Interviewer: The target is the DUF4783 domain-containing protein from Sphingobacterium, with this sequence: MEAFKSNNAKAISNYFGSNVSLSIKSDGGYYSKFQAEMLLSDFFQSNKTSEIKQVQRTSQSNNSFYIVYQLKTSVGTYRVFTKLSQISGETQIAELRIE
The starting minibinder has this one: SEEEAQEELQRALEELDEADSKVHAQIAKVLRRIDRLGGGDPELERAYKRLEKIAIRLQGLMFRAIYAGDPRLIPAIRRVIRAFRELLEELRAL

Predicted structure:
């Protein structure tokens, strides 16, 4: 997803609905769009992205699909899991997990 | 066989994806009730926290199933789905 290339929590949050399941380094919860944006912002302040690439994409029935990225940062390399759903022609991120 | 194990994993993943969608719907339902009552109902707050924990367990298993593709995940997938179904039964009493 192009938003992850920007290393910008606000750009990513534009794809959230009202709420999202977000996990960062084993700490997870069901957050509002605003709370999730703040948590991502904190992560990107400590982990400056140097490279991101898509390593998997898997279609699932019922207008959902998964994308896994490899995210290289100043601190280390992470995997980013996303579940995306199509809602009224718009793609929304329902699940986001950084490990 | 390995082929049969991968087919079983794919079926489990389909069930997991469906359960994930249902848990999100249940959380939305509980949040609407909390909002209507103005907060402060400890049973609804506990239901929210239990559903949240299940949602995060489902998320982790979806990621591992997609990324690793390891059929040894099937028992854990079935356990979390069972836990969600049991929680739904408890929530019907509310």
């Amino acid at each position: 997803m192009e938003a992850f290339k920007s290393n910008n929590a606000k750009a990513i949050s534009n794809y959230f609905g009202s709420n999202v399941s977000l996990s960062i380094k084993s700490d997870g919860g069901y957050y509002s769009k605003f709370q999730a944006e703040m948590l991502l912002s904190d992560f990107f302040q400590s982990n400056k992205t140097s490279e991101i690439k898509q390593v998997q994409r898997t279609s699932q029935s019922n207008n959902s699909f998964y994308i896994v990225y490899q995210l290289k940062t100043s601190v280390g390399t992470y995997r980013v899991f996303t579940k995306l759903s199509q809602i009224s022609g718009e793609t929304q991120i329902a699940e986001l997990r950084i490990e | 066989s390995e082929e049969e194990a991968q087919e079983e994993l794919q079926r489990a993943l389909e069930e997991l994806d469906e359960a994930d969608s249902k848990v999100h719907a249940q959380i939305a339902k509980v949040l609407r009730r909390i909002d209507r009552l103005g907060g402060g109902d400890p049973e609804l707050e506990r239901a929210y926290k239990r559903l949240e924990k299940i949602a995060i367990r489902l998320q982790g298993l979806m990621f591992r199933a997609i990324y690793a593709g390891d059929p040894r995940l099937i028992p854990a997938i079935r356990r979390v789905i069972r836990a969600f179904r049991e929680l739904l039964e408890e929530l019907r009493a509310l």
All structures and binding outcomes discussed here are computed, and none has been measured. The first mutant carries the substitution E52D. What does E52 do before the change?

Designer: E52 sits on the binder's helix 2. Its side chain packs on the target's G29 and Y30 and hydrogen-bonds to the backbone of Y30. With D52, predicted binding is reduced, so the reference remains the starting design. The shorter aspartate keeps the hydrogen bond but loses the packing. The likely reason is size: the acid is still there, but it has less side chain to lay against the target.

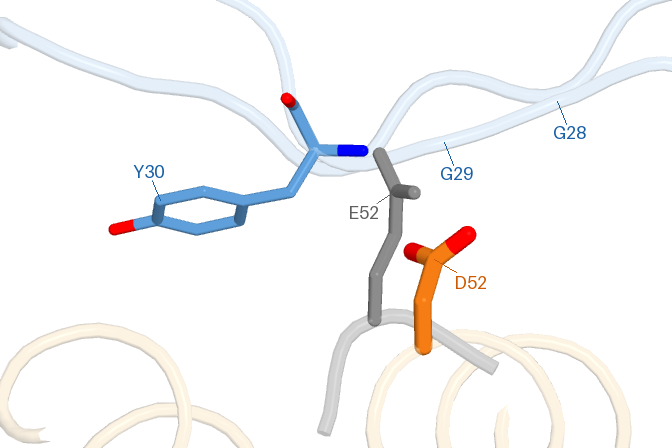
E52D beside target residues G28, G29 and Y30, with the old side chain in gray, the new one in orange and the target in blue. The close-ups each come from a single predicted structure, whose polar contacts are dashed; the description keeps to bonds found in a majority of the models.

Interviewer: The next mutant has A55G, also on helix 2. What is at stake there?

Designer: Very little direct contact, since A55 only grazes the target's S21. The mutant is a better predicted binder, and G55 becomes part of the reference. The glycine itself has no lasting contact with the target. Nearby, the binder's Q59 picks up a hydrogen bond to S21 while H24 loses its own. That is a trade rather than a clear gain, so the contacts don't explain the improvement.

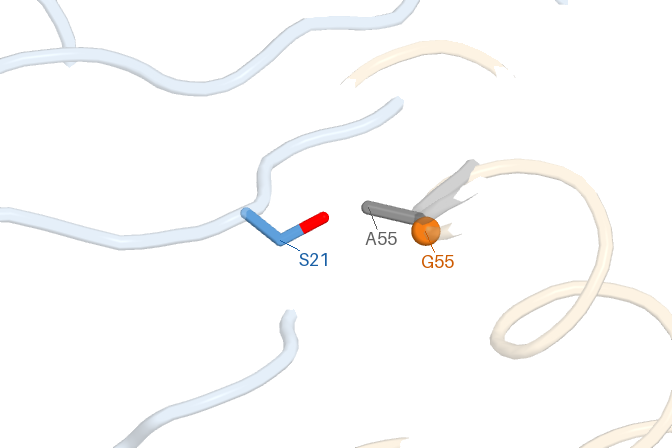
A55G near target residue S21.

Interviewer: Now two substitutions together, E52V and F63N. What do the old residues touch?

Designer: E52 has the contacts with G29 and Y30 already described. F63, further along helix 2, packs on the target's V68, R79, F81, R97 and E99. The double mutant is predicted to be harmful, and neither substitution is kept. V52 still packs on Y30 but has no hydrogen bond to it, while N63 keeps only F81. A small polar side chain probably makes a poor stand-in for a large aromatic one, though this pair can't show how much each change costs.

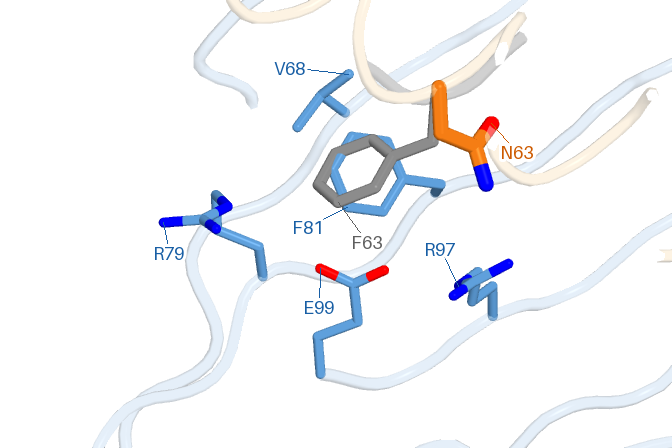
F63N among target residues V68, R79, F81, R97 and E99.

Interviewer: On helix 1, the next mutant tries D17E. The charge stays the same, so what could change?

Designer: The length. D17 packs on the target's Q60 and Y66, hydrogen-bonds to S64 and Y66, and forms a salt bridge with K83, to which its backbone also hydrogen-bonds. E17 makes a poorer predicted binder, and D17 stays. The glutamate still packs on Q60 and bonds to Y66, but its links to S64 and K83 are gone. The longer side chain probably fits this spot less well, even with its charge intact.

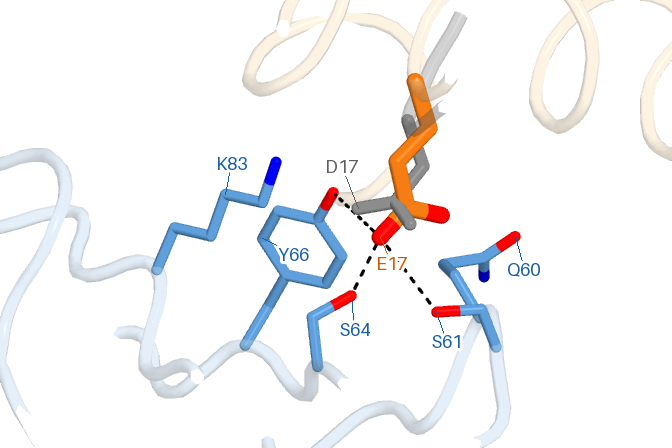
D17E near target residues Q60, S61, S64, Y66 and K83.

Interviewer: Another pair follows: L13F on helix 1 and I56N on helix 2. What do L13 and I56 contribute?

Designer: L13 packs on the target's Q60, and I56 lies against G28 and G29. Predicted binding is reduced with the pair, and the reference doesn't change. F13 actually gains contact, packing on Y66 as well as Q60. N56 gives up the glycines and instead hydrogen-bonds to R97 through both side chain and backbone. One possible reason is that a polar side chain replaces a greasy one at position 56, but the two effects can't be separated.

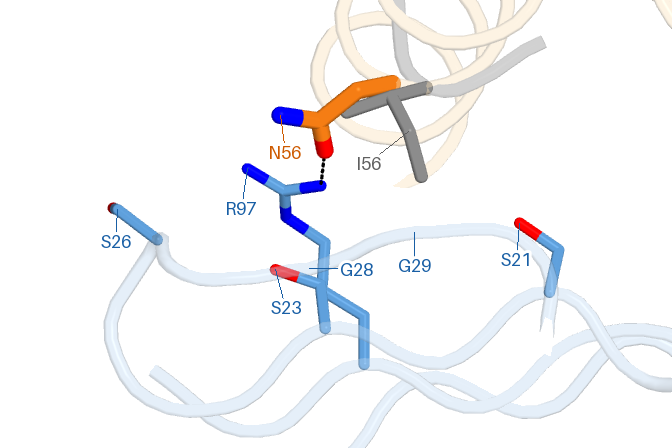
I56N near target residues S21, S23, S26, G28, G29 and R97.

Interviewer: What about D20L combined with M62V?

Designer: D20, on helix 1, forms a salt bridge with the target's K83, although it also sits close to the like-charged E95. M62, on helix 2, packs on Y66, F81, K83 and E95. Together the substitutions are predicted to be strongly harmful, and both are dropped. L20 can only pack on E95, and V62 reaches only Y66. The mutant loses a charge pair and a good deal of side-chain bulk at once, which may account for the size of the drop. Which loss matters more is unknown.

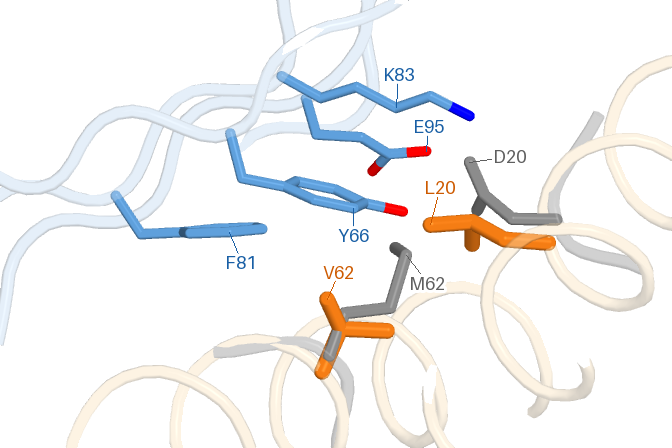
M62V and D20L near target residues Y66, F81, K83 and E95.

Interviewer: The next mutant has L61E on helix 2. Does L61 touch the target?

Designer: Not steadily, and neither does the glutamate that replaces it. Even so, the mutant is predicted to be helpful, and E61 joins G55 in the reference. Some contacts shift elsewhere: I56 packs on the target's Y30 and its backbone bonds to R97, while Y48 loses its hydrogen bond to the backbone of Y30. With gains and losses mixed, and none made by E61 itself, the cause stays open.

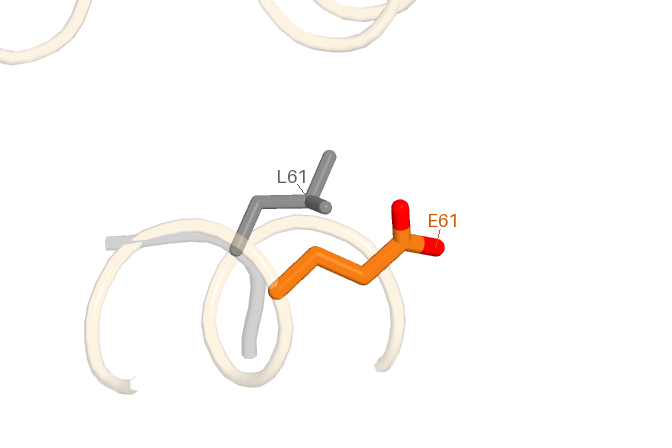
L61E, with no target residue close enough to be drawn.

Interviewer: And R82E, over on helix 3?

Designer: R82 has no steady contact with the target. Reversing its charge leaves predicted binding essentially unchanged, and the reference keeps the arginine. E82 makes no contact either, so a neutral result is unsurprising.

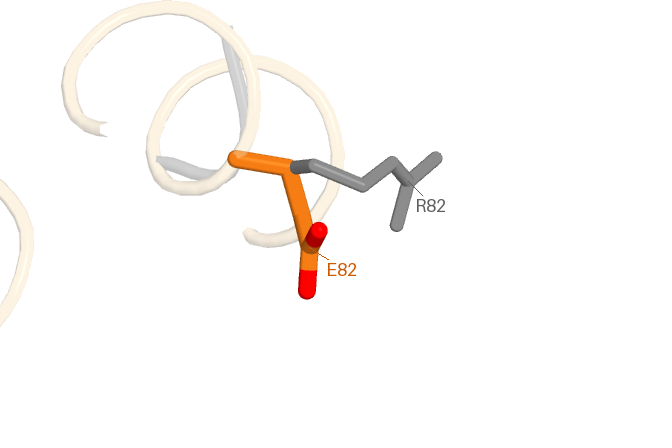
R82E, with no target residue close enough to be drawn.

Interviewer: Next come L13I and F63Y together. What does F63 touch in the current reference?

Designer: It packs on the target's Y66, F81, T82, K83, E95 and R97, while L13 packs on Q60. The double mutant is a poorer predicted binder, so L13 and F63 stay. I13 loses Q60. Y63 still packs on Y66 and F81 and gains a hydrogen bond to E95, but its other packing goes. The added hydroxyl may suit this packed spot badly, although the change at position 13 could also contribute.

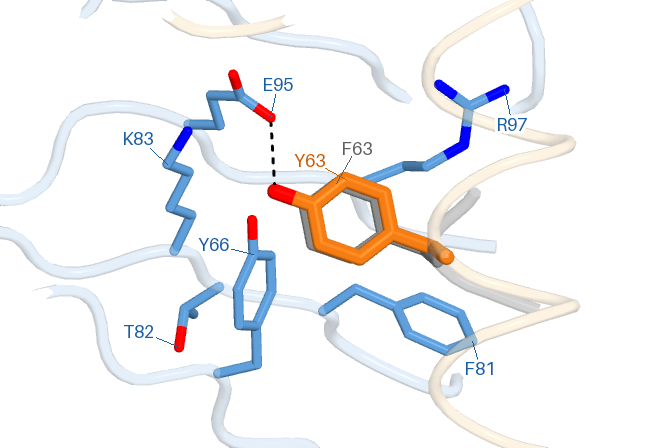
F63Y among target residues Y66, F81, T82, K83, E95 and R97.

Interviewer: Q26K puts a positive charge on helix 1. Is the target within reach?

Designer: Q26 has no steady contact with it. The substitution is predicted to be harmless, with no real gain, and the reference stays as it is. K26 finds no partner on the target, so its charge has little to act on directly.

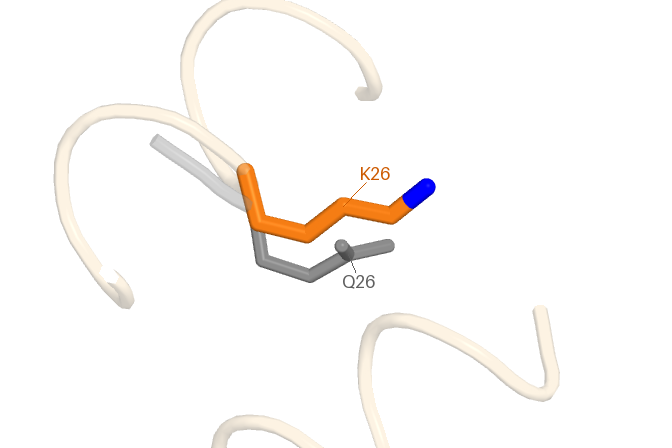
Q26K, with no target residue close enough to be drawn.

Interviewer: F63G removes the side chain at position 63 altogether. How does that fare?

Designer: F63 has the same broad packing as before, from Y66 across to R97. Without it, predicted binding falls sharply, and the phenylalanine is retained. G63 just brushes the target's F81. This is a single substitution, so the loss belongs to position 63, most likely because glycine has no side chain to fill the space.

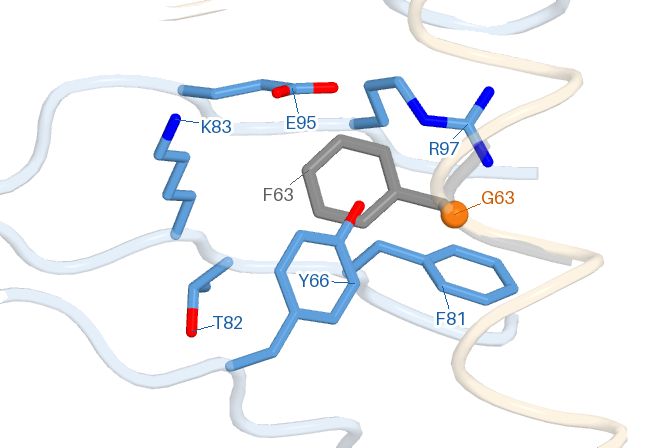
F63G among target residues Y66, F81, T82, K83, E95 and R97.

Interviewer: Q59E adds a negative charge on helix 2. What does Q59 do?

Designer: It hydrogen-bonds to the target's S21, Y30 and E95, and packs on E95. The mutant comes out about level with the reference, which keeps Q59. E59 retains the bond to S21 and the packing, but loses the bonds to Y30 and E95 and places like charges side by side. The contacts that survive may offset that cost.

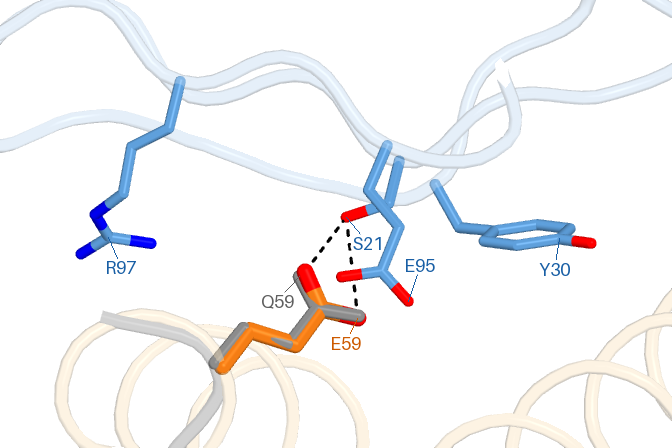
Q59E near target residues S21, Y30, E95 and R97.

Interviewer: Then A28L on helix 1, paired with G55A, which restores the original alanine. What do A28 and G55 touch?

Designer: Neither has steady contact with the target. The pair gives a better predicted binder, so the reference now carries L28, A55 and E61. L28 packs on the target's N19 and Y30, while A55 still touches nothing steadily. Extra greasy surface against an aromatic ring is a plausible reason, but the share owed to each substitution is unknown.

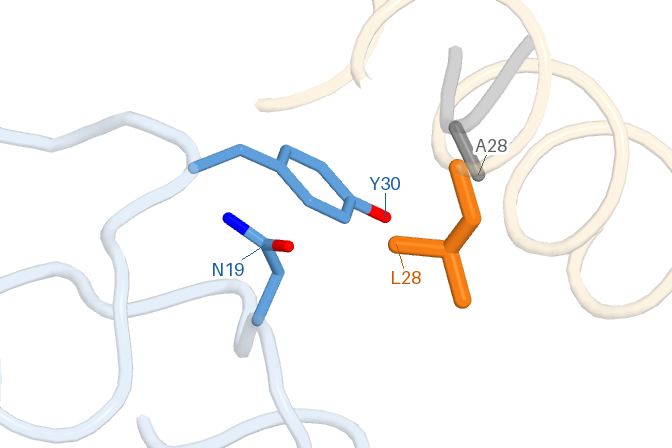
A28L near target residues N19 and Y30.

Interviewer: What happens with E14Y, on the same helix?

Designer: E14 makes only marginal contact with the target's Q60. Predicted binding is unchanged within the resolution of the comparison, and E14 stays. Y14 packs on S61, but the binder's Q10 loses its hydrogen bond to Q60. The new contact and the lost one may roughly cancel.

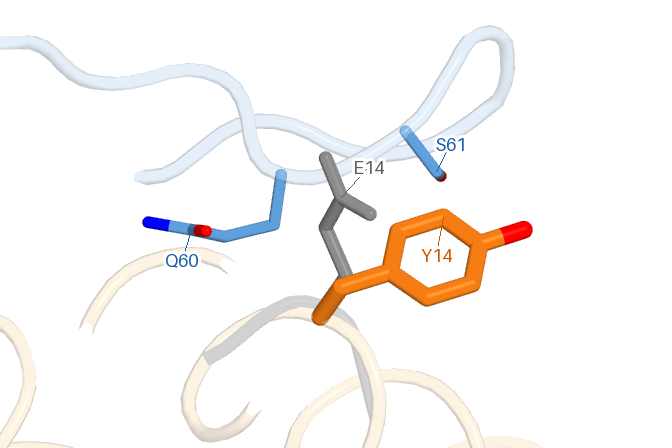
E14Y near target residues Q60 and S61.

Interviewer: F63Y returns, this time alone. What does it show?

Designer: F63 packs on the target's Y66, F81, T82, K83 and E95. On its own, tyrosine is still predicted to be harmful, and F63 stays. Y63 packs on Y66, F81 and K83 and hydrogen-bonds to E95. That bond evidently doesn't make up for the change, perhaps because a polar hydroxyl is unwelcome where phenylalanine packs.

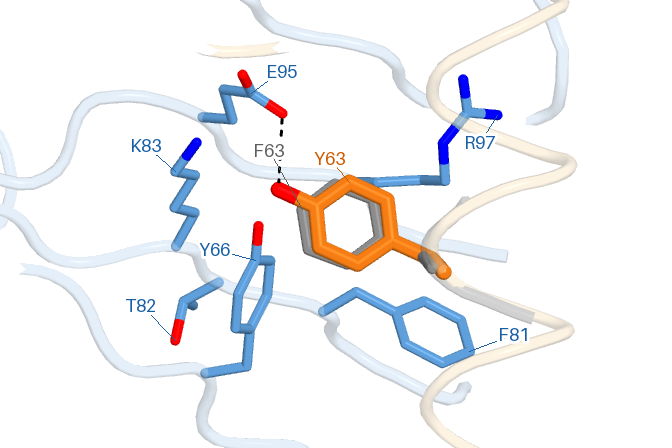
F63Y, tested alone, among target residues Y66, F81, T82, K83, E95 and R97.

Interviewer: And E52V, also by itself?

Designer: E52 packs on the target's G29 and Y30 and bonds to the backbone of Y30. Valine is predicted to be neutral here, and the reference keeps E52. V52 loses the hydrogen bond but still packs on G29. Keeping some packing may be enough to compensate.

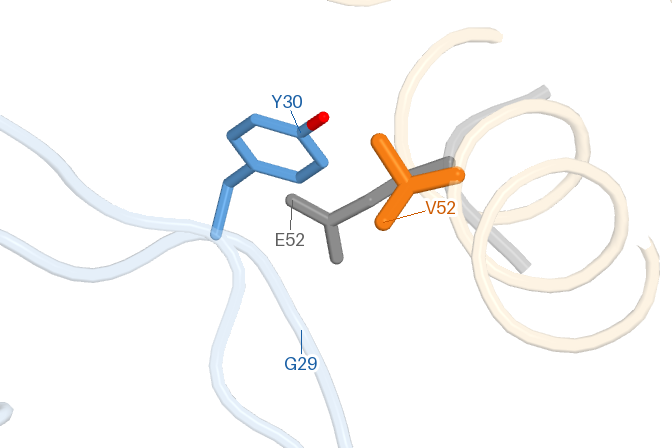
E52V near target residues G29 and Y30.

Interviewer: Which design is the overall best?

Designer: The reference with A28L and L61E, and alanine back at position 55. It is a far better predicted binder than the start, with a confidently predicted interface. Its sequence is: SEEEAQEELQRALEELDEADSKVHAQILKVLRRIDRLGGGDPELERAYKRLEKIAIRLQGEMFRAIYAGDPRLIPAIRRVIRAFRELLEELRAL

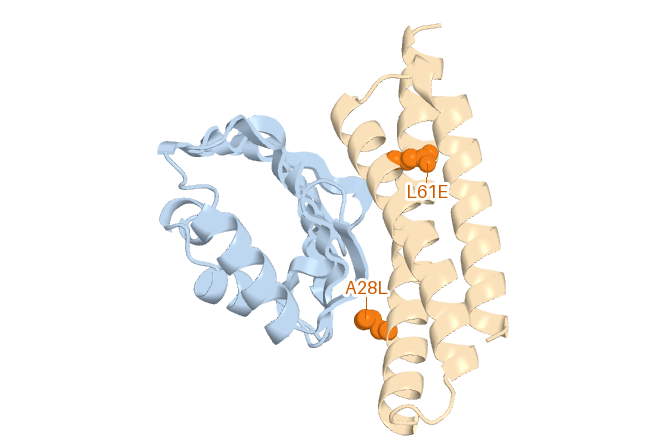
The whole final complex, with the target in pale blue, the binder in pale orange and the side chains that differ from the start as orange spheres.

Interviewer: So what does this target want from a binder?

Designer: The predictions favor two helices with a greasy core and well-placed charges. Position 63 is the clearest case: it wants phenylalanine, packed around the target's Y66 and F81. Tyrosine and glycine each do worse alone, and asparagine does worse alongside E52V.

Position 17 wants aspartate, which reaches the target's S64, Y66 and K83; glutamate is too long a substitute. Keeping D20 near K83 and M62 against Y66 also looks wise, though those two were only changed together.

Around the target's Y30, greasy side chains at 27, 28 and 31 suit the aromatic surface, with the benefit of L28 still tied to the change at 55. I56 belongs with them, more tentatively. Position 52 tolerates valine but not the shorter aspartate, so packing there seems to matter more than the hydrogen bond.

Avoid shrinking or adding polarity to the side chain at 63, and don't assume that matching charge is enough. Positions 26 and 82, away from the target, are predicted to tolerate a change of charge, while the gain from L61E is a reminder that contacts don't explain everything.